The target is a PEP-CTERM sorting domain-containing protein from Pseudomonadota. Its binding site centers on the edge of a strand running through Phe145, Gly147 and Ile149, beside a largely nonpolar surface that extends to the loop bearing Ile185.

Target sequence: MIQTAVVNGVGVYNYTDANGNPATLTVTRLDGNPLGWTTTYDNLTAPAWDISPWTEPSDTIPGEKTGLRFTFSSPVNAFGLEIGDWATCCYEATRPAAIQSTYGVPAEGSGLWIRFNGGAATLPANALSENDNPGWVAESRFTNFIGAIDDSGSFTTVDFWGDGFGEALYAGGTLRFAAIRRGAIGGTVAPVPAVSDTGLLAGLLGIAAFGAYRMRRRAIR

Starting minibinder, 65 residues: MYIITIPPNDEEGRVNLVIVDPDDEEELEELEELHKGGPFVRLEDLSEELKRKVKAFRRIFLGED

In silico complex, binder last:
């Protein structure tokens, strides 16, 4: 795991890739504006950028363009950062119905959004109050670590933004990333995705599985 | 893909765990059931498989043993 402390005024960080070659992590704003100054916040281990979540007319997802893009010149499959001031306010924003249905997300809250390689955005965290912030509940601190591991693939870009409009959202601290061995988080060999649609024993026989899969999916709904 | 939000010094083992594009519908069903009680899950309430994954995640990112 590579660890890189954010430094004020620095948007490009050197690292050594899994093949021993020089590589760079580049941090930019999705709106094309300069990164701006970093700040210290509470117990974050290094400075962080203030995203200051806000909407722009060009947003596909409200708030995305004020976010950060992390670009790796060599692929990684693990990335995480520290965040601060999330869920201190600003939970009343209502997401458009189209966003709710497209991404399967709640109508309200201060959210933390993430996207890999320009793919489908996800909402790994959402707060309706300060009691939805793990750092606040555990330690009375609005600080957290958020990280992602793709143990079946890799990525070269990560987009991170918030939709708690009017709230500060500090993102940075010590950035942590790697190309780790596949299956390092799982511990056991997972079934092949094409065969493992359920994890049920019915998949072992393969003879009449088609009807069972349809009935299970309808029942889950 | 596993996405976890945790406090830096969580001694109580509370986590916010999300799985994106899961291969295992049982894990998805487990998390959906646990999240009915709120956005947090306790490590002690996870299945042994998910608990191992959260511990591996912490070891990989935070250097915890």
């Amino acid at each position: 795991m590579i660890q890189t402390a954010v430094v004020n005024g620095v948007g490009v960080y050197n690292y050594t890739d899994a093949n021993g070659n020089p590589a760079t992590l580049t941090v930019t704003r999705l709106d094309g504006n300069p990164l701006g100054w970093t700040t210290t916040y509470d117990n974050l281990t290094a400075p962080a950028w203030d995203i200051s979540p806000w909407t722009e007319p060009s947003d596909t997802i409200p708030g995305e363009k004020t976010g950060l893009r992390f670009t790796f010149s060599s692929p990684v499959n693990a990335f995480g950062l520290e965040i601060g001031d999330w869920a201190t306010c600003c939970y009343e924003a209502t997401r458009p119905a189209a966003i709710q249905s497209t991404y399967g997300v709640p109508a309200e809250g201060s959210g933390l959004w993430i996207r890999f390689n320009g793919g489908a955005a996800t909402l790994p965290a959402n707060a309706l109050s300060e009691n939805d912030n793990p750092g606040w509940v555990a330690e009375s601190r609005f600080t957290n670590f958020i990280g992602a591991i793709d143990d079946s693939g890799s990525f070269t870009t990560v987009d991170f933004w918030g939709d708690g409009f009017g709230e500060a959202l500090y993102a940075g601290g010590t950035l942590r990333f790697a190309a780790i061995r596949r299956g390092a988080i799982g511990g056991t060999v997972a079934p092949v995705p094409a065969v493992s649609d359920t994890g049920l024993l019915a998949g072992l026989l393969g003879i009449a599985a088609f009807g069972a899969y349809r009935m299970r999916r309808r029942a889950i709904r | 893909m596993y996405i976890i939000t945790i406090p830096p010094n969580d001694e109580e083992g509370r986590v916010n765990l999300v799985i994106v594009d899961p291969d295992d519908e049982e894990e998805l069903e487990e998390l959906e059931e646990l999240h009915k009680g709120g956005p947090f899950v306790r490590l002690e309430d996870l299945s042994e498989e998910l608990k191992r994954k959260v511990k591996a995640f912490r070891r990989i990112f935070l250097g915890e043993d």

The binder's first strand pairs with the target strand through backbone hydrogen bonds, while its second helix covers the neighboring surface. Each round modifies the best design so far, called the incumbent, and is judged against it. All structures and outcomes described here come from computation, not from measurement.

## Round 1

The binder receives arginine in place of Phe40 and isoleucine in place of Phe61. Phe40, in a loop, touches target Asp132, Pro134 and Val137; Phe61, in the second helix, sits among target residues including Phe79, Phe145 and Ile149.

Predicted affinity is essentially unchanged, and the starting design remains the incumbent. Ile61 covers less surface, while Arg40 hydrogen-bonds to the backbone of target Asn131, so gains may offset losses.

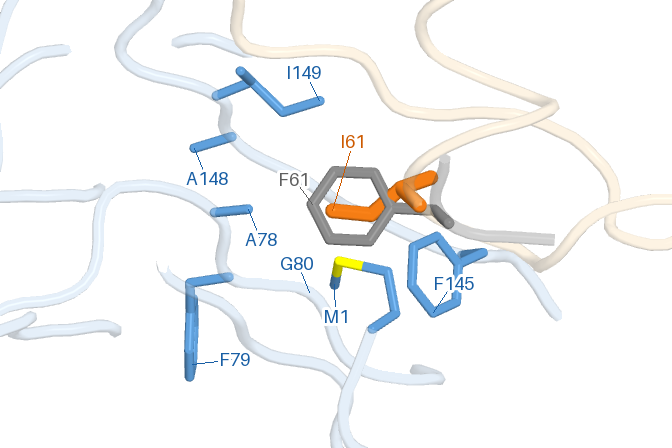
Isoleucine (orange) in place of Phe61 (gray), with target residues including Phe79, Phe145 and Ile149 in blue. The close-ups each come from a single predicted structure, whose polar contacts are dashed; the description keeps to bonds found in a majority of the models.

## Round 2

Isoleucine in place of Phe61 is now paired with histidine in place of Arg52, a second-helix residue that hydrogen-bonds to the backbone of target Gly186.

The variant matches the incumbent in silico and is set aside. His52 makes no lasting contact, but Ile61 still reaches target Phe79, Phe145 and Ile149. Neither the arginine's bond nor the aromatic ring appears essential.

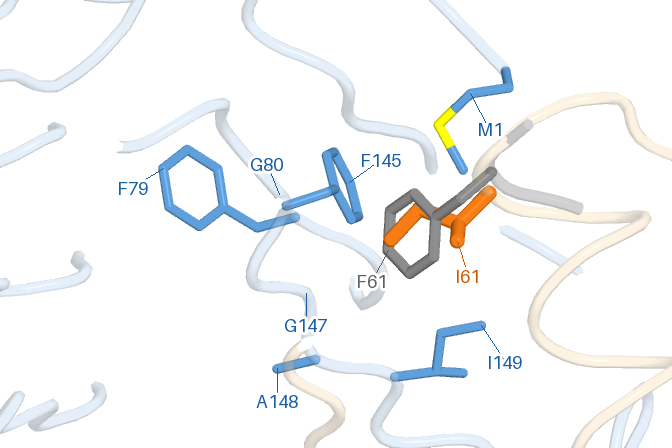
Isoleucine in place of Phe61, near target Phe79, Gly147 and Ile149.

## Round 3

The second helix takes aspartate in place of Phe57 and valine in place of Ile60. Phe57 rests on target Gly147, Ala148, Ile149 and Ile185, and Ile60 on target Ile149, Ile180 and Ala184.

Predicted affinity decreases sharply, and both substitutions are dropped. The complex cannot be modelled reliably. Burying a carboxylate against nonpolar groups is the likely cost, although the shorter valine may contribute.

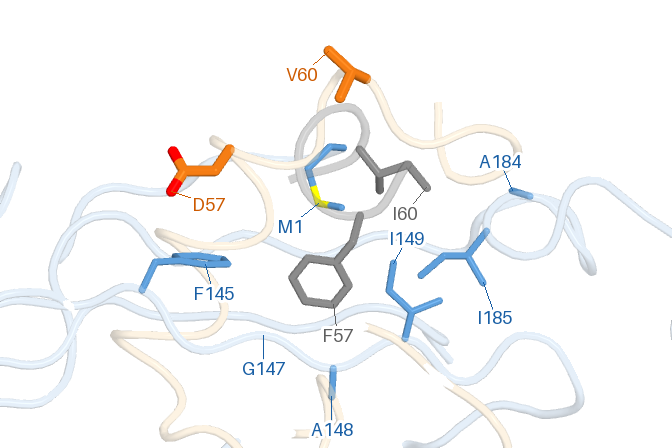
Aspartate in place of Phe57 and valine in place of Ile60, overlaid on the incumbent's pose near target Ile149, Ala184 and Ile185.

## Round 4

The sole substitution is glutamine in place of Phe61, whose ring lies against target Phe79, Phe145 and their neighbors.

The change is computed to be about neutral and is not retained. Gln61 still touches target Phe145 and Ile149 and adds hydrogen bonds to the backbone of target Phe79 and Ala148. A polar group is probably tolerated here because it finds partners.

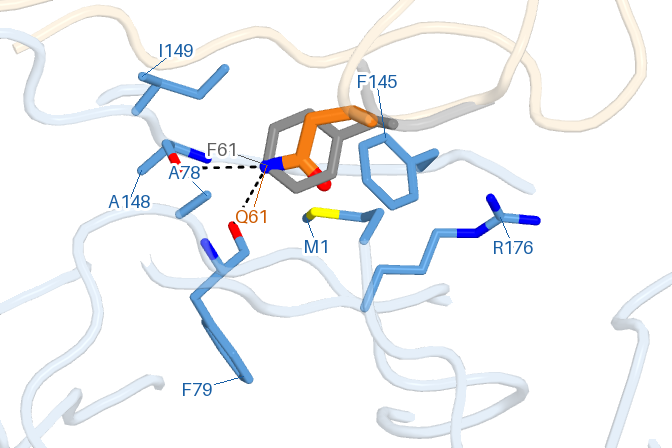
Glutamine in place of Phe61, with target Phe79, Phe145, Ala148 and Arg176.

## Round 5

This round puts leucine in place of Asn9 and aspartate in place of Glu29. Asn9, in a loop, grazes target Asn43 and Glu139; Glu29, in the first helix, has no stable partner on the target.

Predicted affinity holds level, so the incumbent stays. Leu9 only brushes target Glu139 and Asp29 remains unengaged, which probably leaves little to gain or lose.

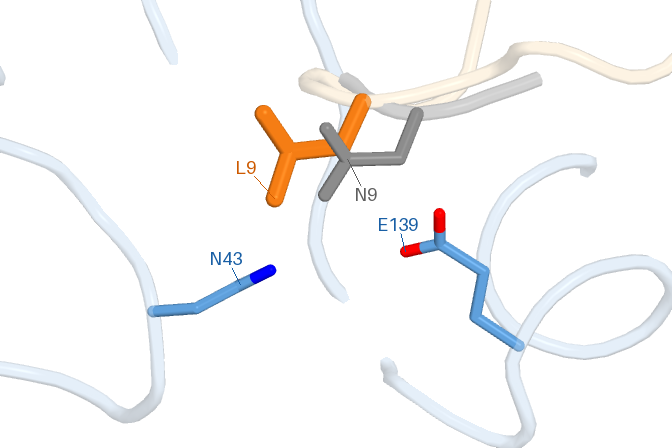
Leucine in place of Asn9, beside target Asn43 and Glu139.

## Round 6

Aspartate in place of Phe57 is combined with tyrosine in place of Phe61. Both original rings cover the target strand from Gly147 to Ile149.

The pair underperforms badly in silico and is discarded. No dependable binding geometry emerges. Aspartate, shared with round 3, is the likelier cause, though neither round tests it alone.

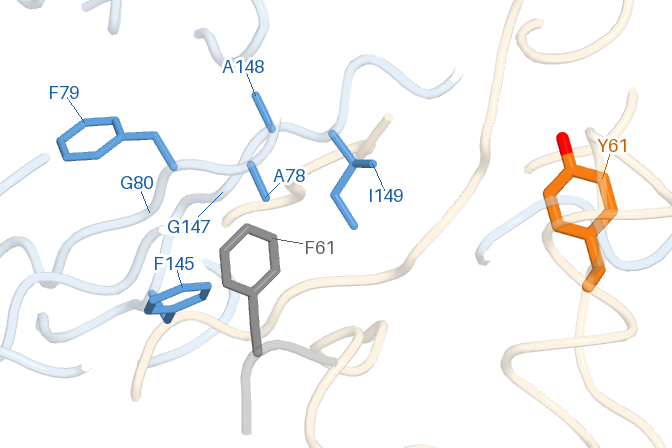
Tyrosine in place of Phe61, overlaid on the incumbent's pose near target Phe79, Phe145 and Ile149.

## Round 7

The variant carries tyrosine in place of both Ile3 and Arg52. Ile3, in the first strand, contacts target Pro124, Ile146 and Ala148, while Arg52 bonds to target Gly186.

The combination is computed to be unfavorable and is not kept. Tyr52 lies along target Ile185 to Gly187, but Tyr3 retains only Pro124, and binder Tyr2 and Ile4 lose their backbone bonds to the target. A bulky ring at position 3 may disturb the strand pairing, outweighing a new salt bridge from binder Arg14 to target Glu82.

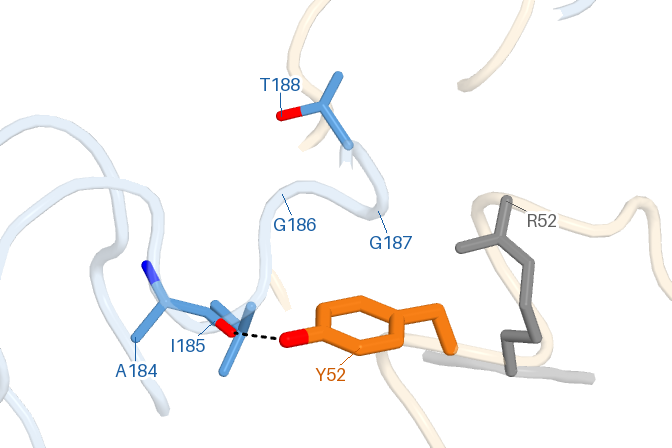
Tyrosine in place of Arg52, beside target Ala184 through Thr188.

## Round 8

Glutamate in place of Val20, in the second strand, accompanies aspartate in place of Glu29. Neither original residue consistently touches the target.

Predicted affinity barely moves, leaving the incumbent in place. Glu20 hydrogen-bonds to target Thr122, but that bond may merely repay the cost of displacing water from both groups.

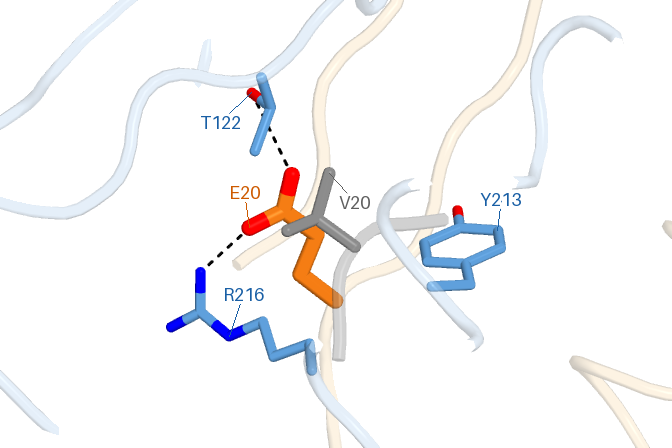
Glutamate in place of Val20, with target Thr122, Tyr213 and Arg216.

## Round 9

The substitutions are leucine in place of binder Met1 and valine in place of Phe57. The methionine begins the first strand against target Phe116, Ala148 and Asp150; the phenylalanine spans the target strand and Ile185.

The variant performs on a par with the incumbent in silico and is not adopted. Leu1 keeps target Phe116 and Asp150, and Val57 keeps Ile149 and Ile185. Position 57 seems to need nonpolar character more than a ring.

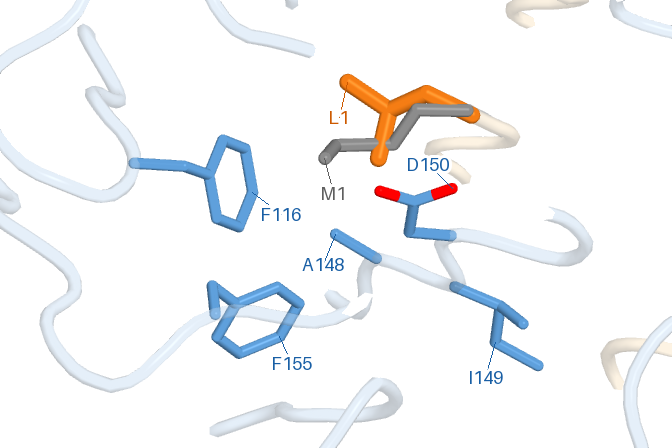
Leucine in place of binder Met1, near target Phe116, Asp150 and Phe155.

## Round 10

Phenylalanine in place of Asn16 comes with threonine in place of Lys53. Asn16, in the second strand, lacks a steady target contact; Lys53, in the second helix, leans on target Ile185 and Gly186.

The computed effect is negligible, and neither is carried forward. Phe16 reaches target Ala125, while Thr53 holds only Ile185, possibly an even trade at the interface rim.

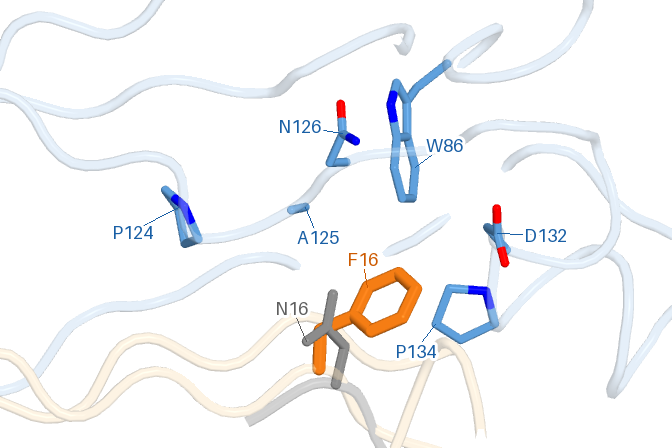
Phenylalanine in place of Asn16, near target Trp86, Pro124 and Ala125.

## Round 11

This variant has threonine in place of Glu26, a first-helix residue outside the interface, and aspartate in place of Lys53, which touches target Ile185 and Gly186.

Predicted affinity decreases, and the incumbent stands. Neither new residue engages the target, and binder Ile60 loses target Ala184. Aspartate is the more plausible cause: lysine and threonine can offer Ile185 a nonpolar surface that a short acid largely lacks.

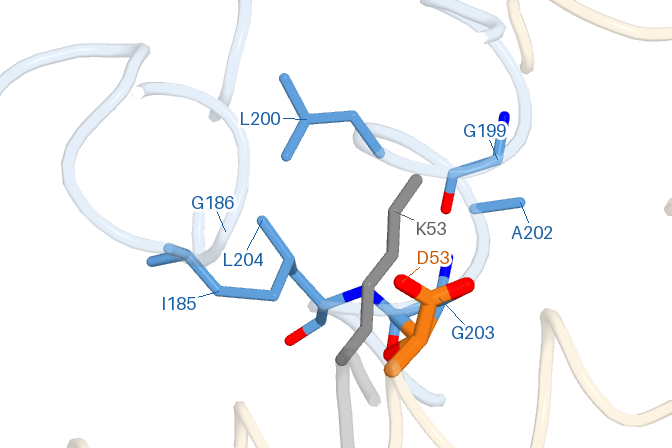
Aspartate in place of Lys53, with target residues including Ile185 and Gly186.

## Round 12

Phenylalanine in place of Tyr2 joins leucine in place of Asn9. Tyr2, in the first strand, pairs its backbone with target Ile149 and rests on Ile185; Asn9 skims target Asn43 and Glu139.

The pair is computed to be roughly neutral and is passed over. Phe2 preserves both interactions and Leu9 stays peripheral, suggesting that the tyrosine hydroxyl adds little in this setting.

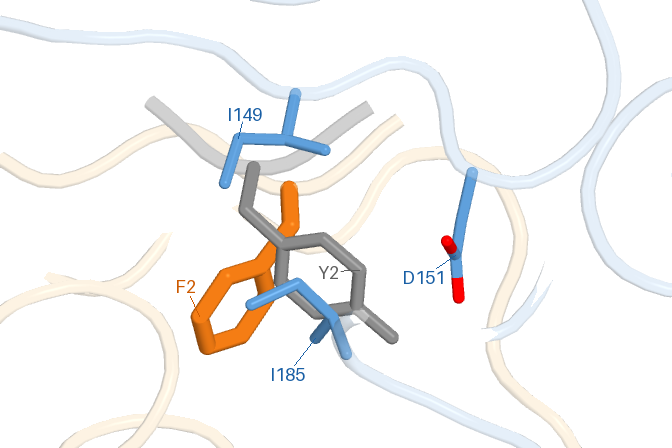
Phenylalanine in place of Tyr2, with target Ile149, Asp151 and Ile185.

## Round 13

The single substitution is methionine in place of Phe57, the helix residue lying over target Gly147, Ala148, Ile149 and Ile185.

Predicted affinity increases greatly, and this variant becomes the incumbent. Met57 keeps those contacts except Gly147, and the binder shifts so that its Tyr2 also meets target Asp151. A flexible, unbranched side chain may settle here better than a rigid ring or a short valine, although the contacts alone do not explain so large a gain.

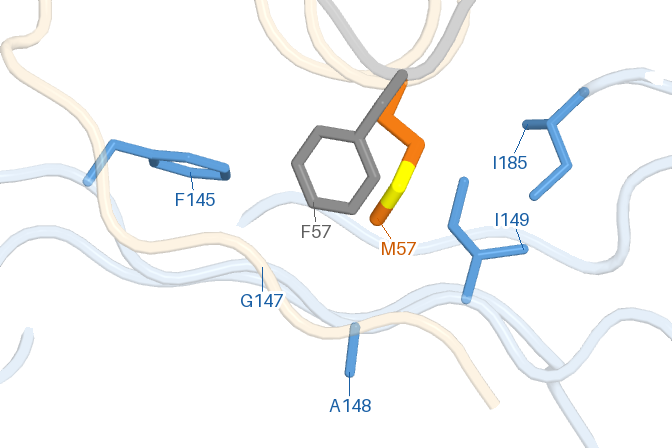
Methionine in place of Phe57, near target Ala148, Ile149 and Ile185.

## Round 14

With Met57 retained, phenylalanine in place of Tyr2 is tested alone. The tyrosine now touches target Asp151 as well as Ile185.

This variant underperforms in silico, so tyrosine stays. Phe2 maintains the backbone bond to target Ile149 and the contact with Ile185, but loses Asp151. The hydroxyl apparently matters once it is within reach of that aspartate, which would explain the contrast with round 12.

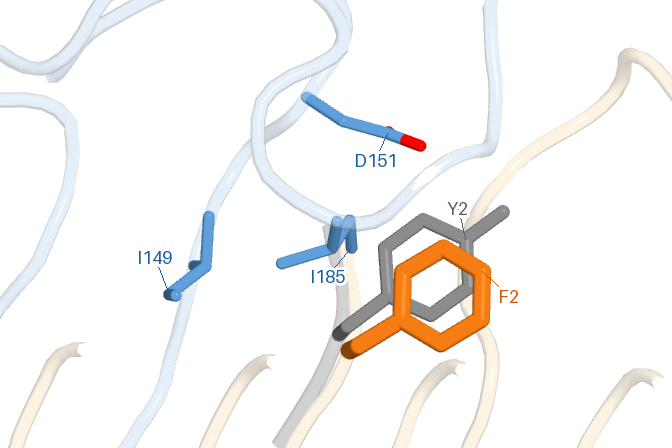
Phenylalanine in place of Tyr2, beside target Ile149, Asp151 and Ile185.

## Round 15

Valine in place of Tyr2 is paired with histidine in place of Lys53. Tyr2 contacts target Asp151 and Ile185, whereas Lys53 now only brushes target Ile185 to Gly187.

The pair is computed to be strongly unfavorable and is rejected. His53 meets target Ile185, but Val2 keeps only its backbone bond. Losing the ring's packing probably dominates, though a histidine effect cannot be excluded.

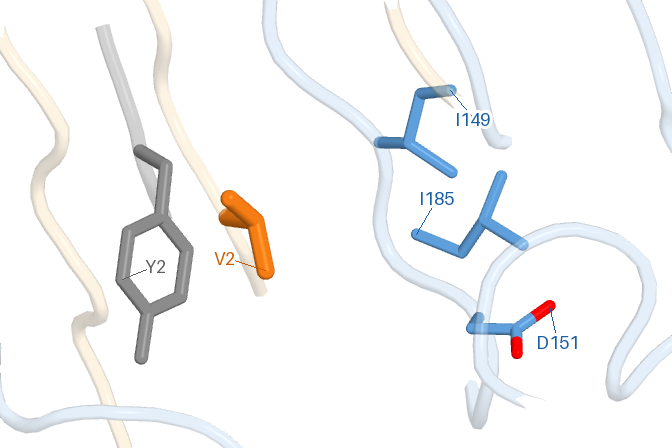
Valine in place of Tyr2, with target Ile149, Asp151 and Ile185.

## Round 16

The loop after the binder's first strand takes leucine in place of Pro8 and proline in place of Glu11. Pro8 lightly touches target Asn43, Glu139, Thr143 and Asn144; Glu11 has no persistent contact.

The variant outperforms the incumbent in silico and replaces it. Leu8 nestles against target Thr143 and Asn144 and forms a backbone hydrogen bond with Thr143, while Pro11 rests on target Glu139. Unlike proline, leucine has a backbone NH, which may let the strand pairing extend. Removing an acid near Glu139 could also help, and the two effects cannot be separated.

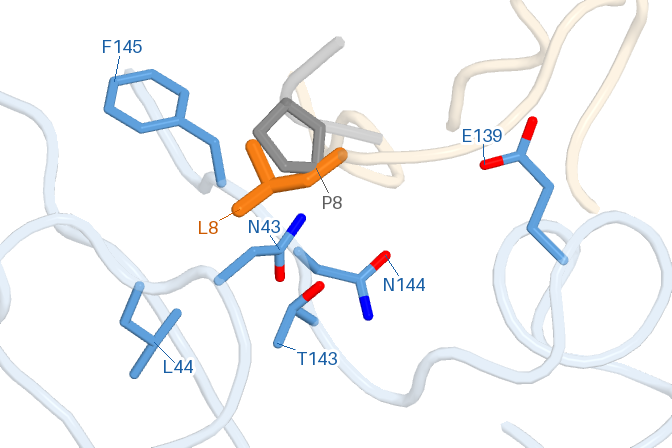
Leucine in place of Pro8, near target Glu139, Thr143 and Asn144.

## The best design and what the target favors

The best design carries Leu8, Pro11 and Met57. It far outperforms the start in silico, and its interface is modelled with confidence.

Final sequence: MYIITIPLNDPEGRVNLVIVDPDDEEELEELEELHKGGPFVRLEDLSEELKRKVKAMRRIFLGED

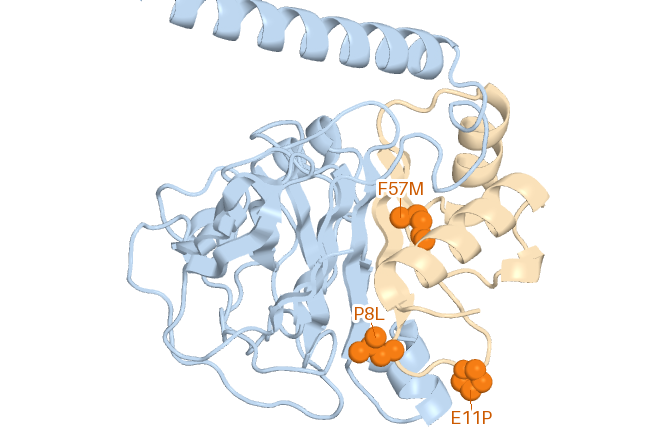
The whole final complex, with the target pale blue, the binder pale orange and side chains that differ from the start as orange spheres.

The predictions favor a binder whose backbone at positions 2, 4, 6 and 8 pairs with target Ile149, Gly147, Phe145 and Thr143, respectively. Position 2 prefers tyrosine, its ring against target Ile185, although its Asp151 contact does not persist in the final model. Position 3 appears suited to an aliphatic residue near target Pro124, and Leu8 and Pro11 are favored as a pair.

On the second helix, position 57 needs a nonpolar side chain against target Ile149, with methionine the best of those tried. Phe61 makes broad contact around target Phe79 and Phe145, yet isoleucine or glutamine serves about as well in silico.

The predictions argue against aspartate at binder positions 53 and 57, a bulky ring at 3 and a small side chain at 2, though each was tested only alongside another substitution. Added rim contacts from positions 16 and 20 bring no evident computed benefit.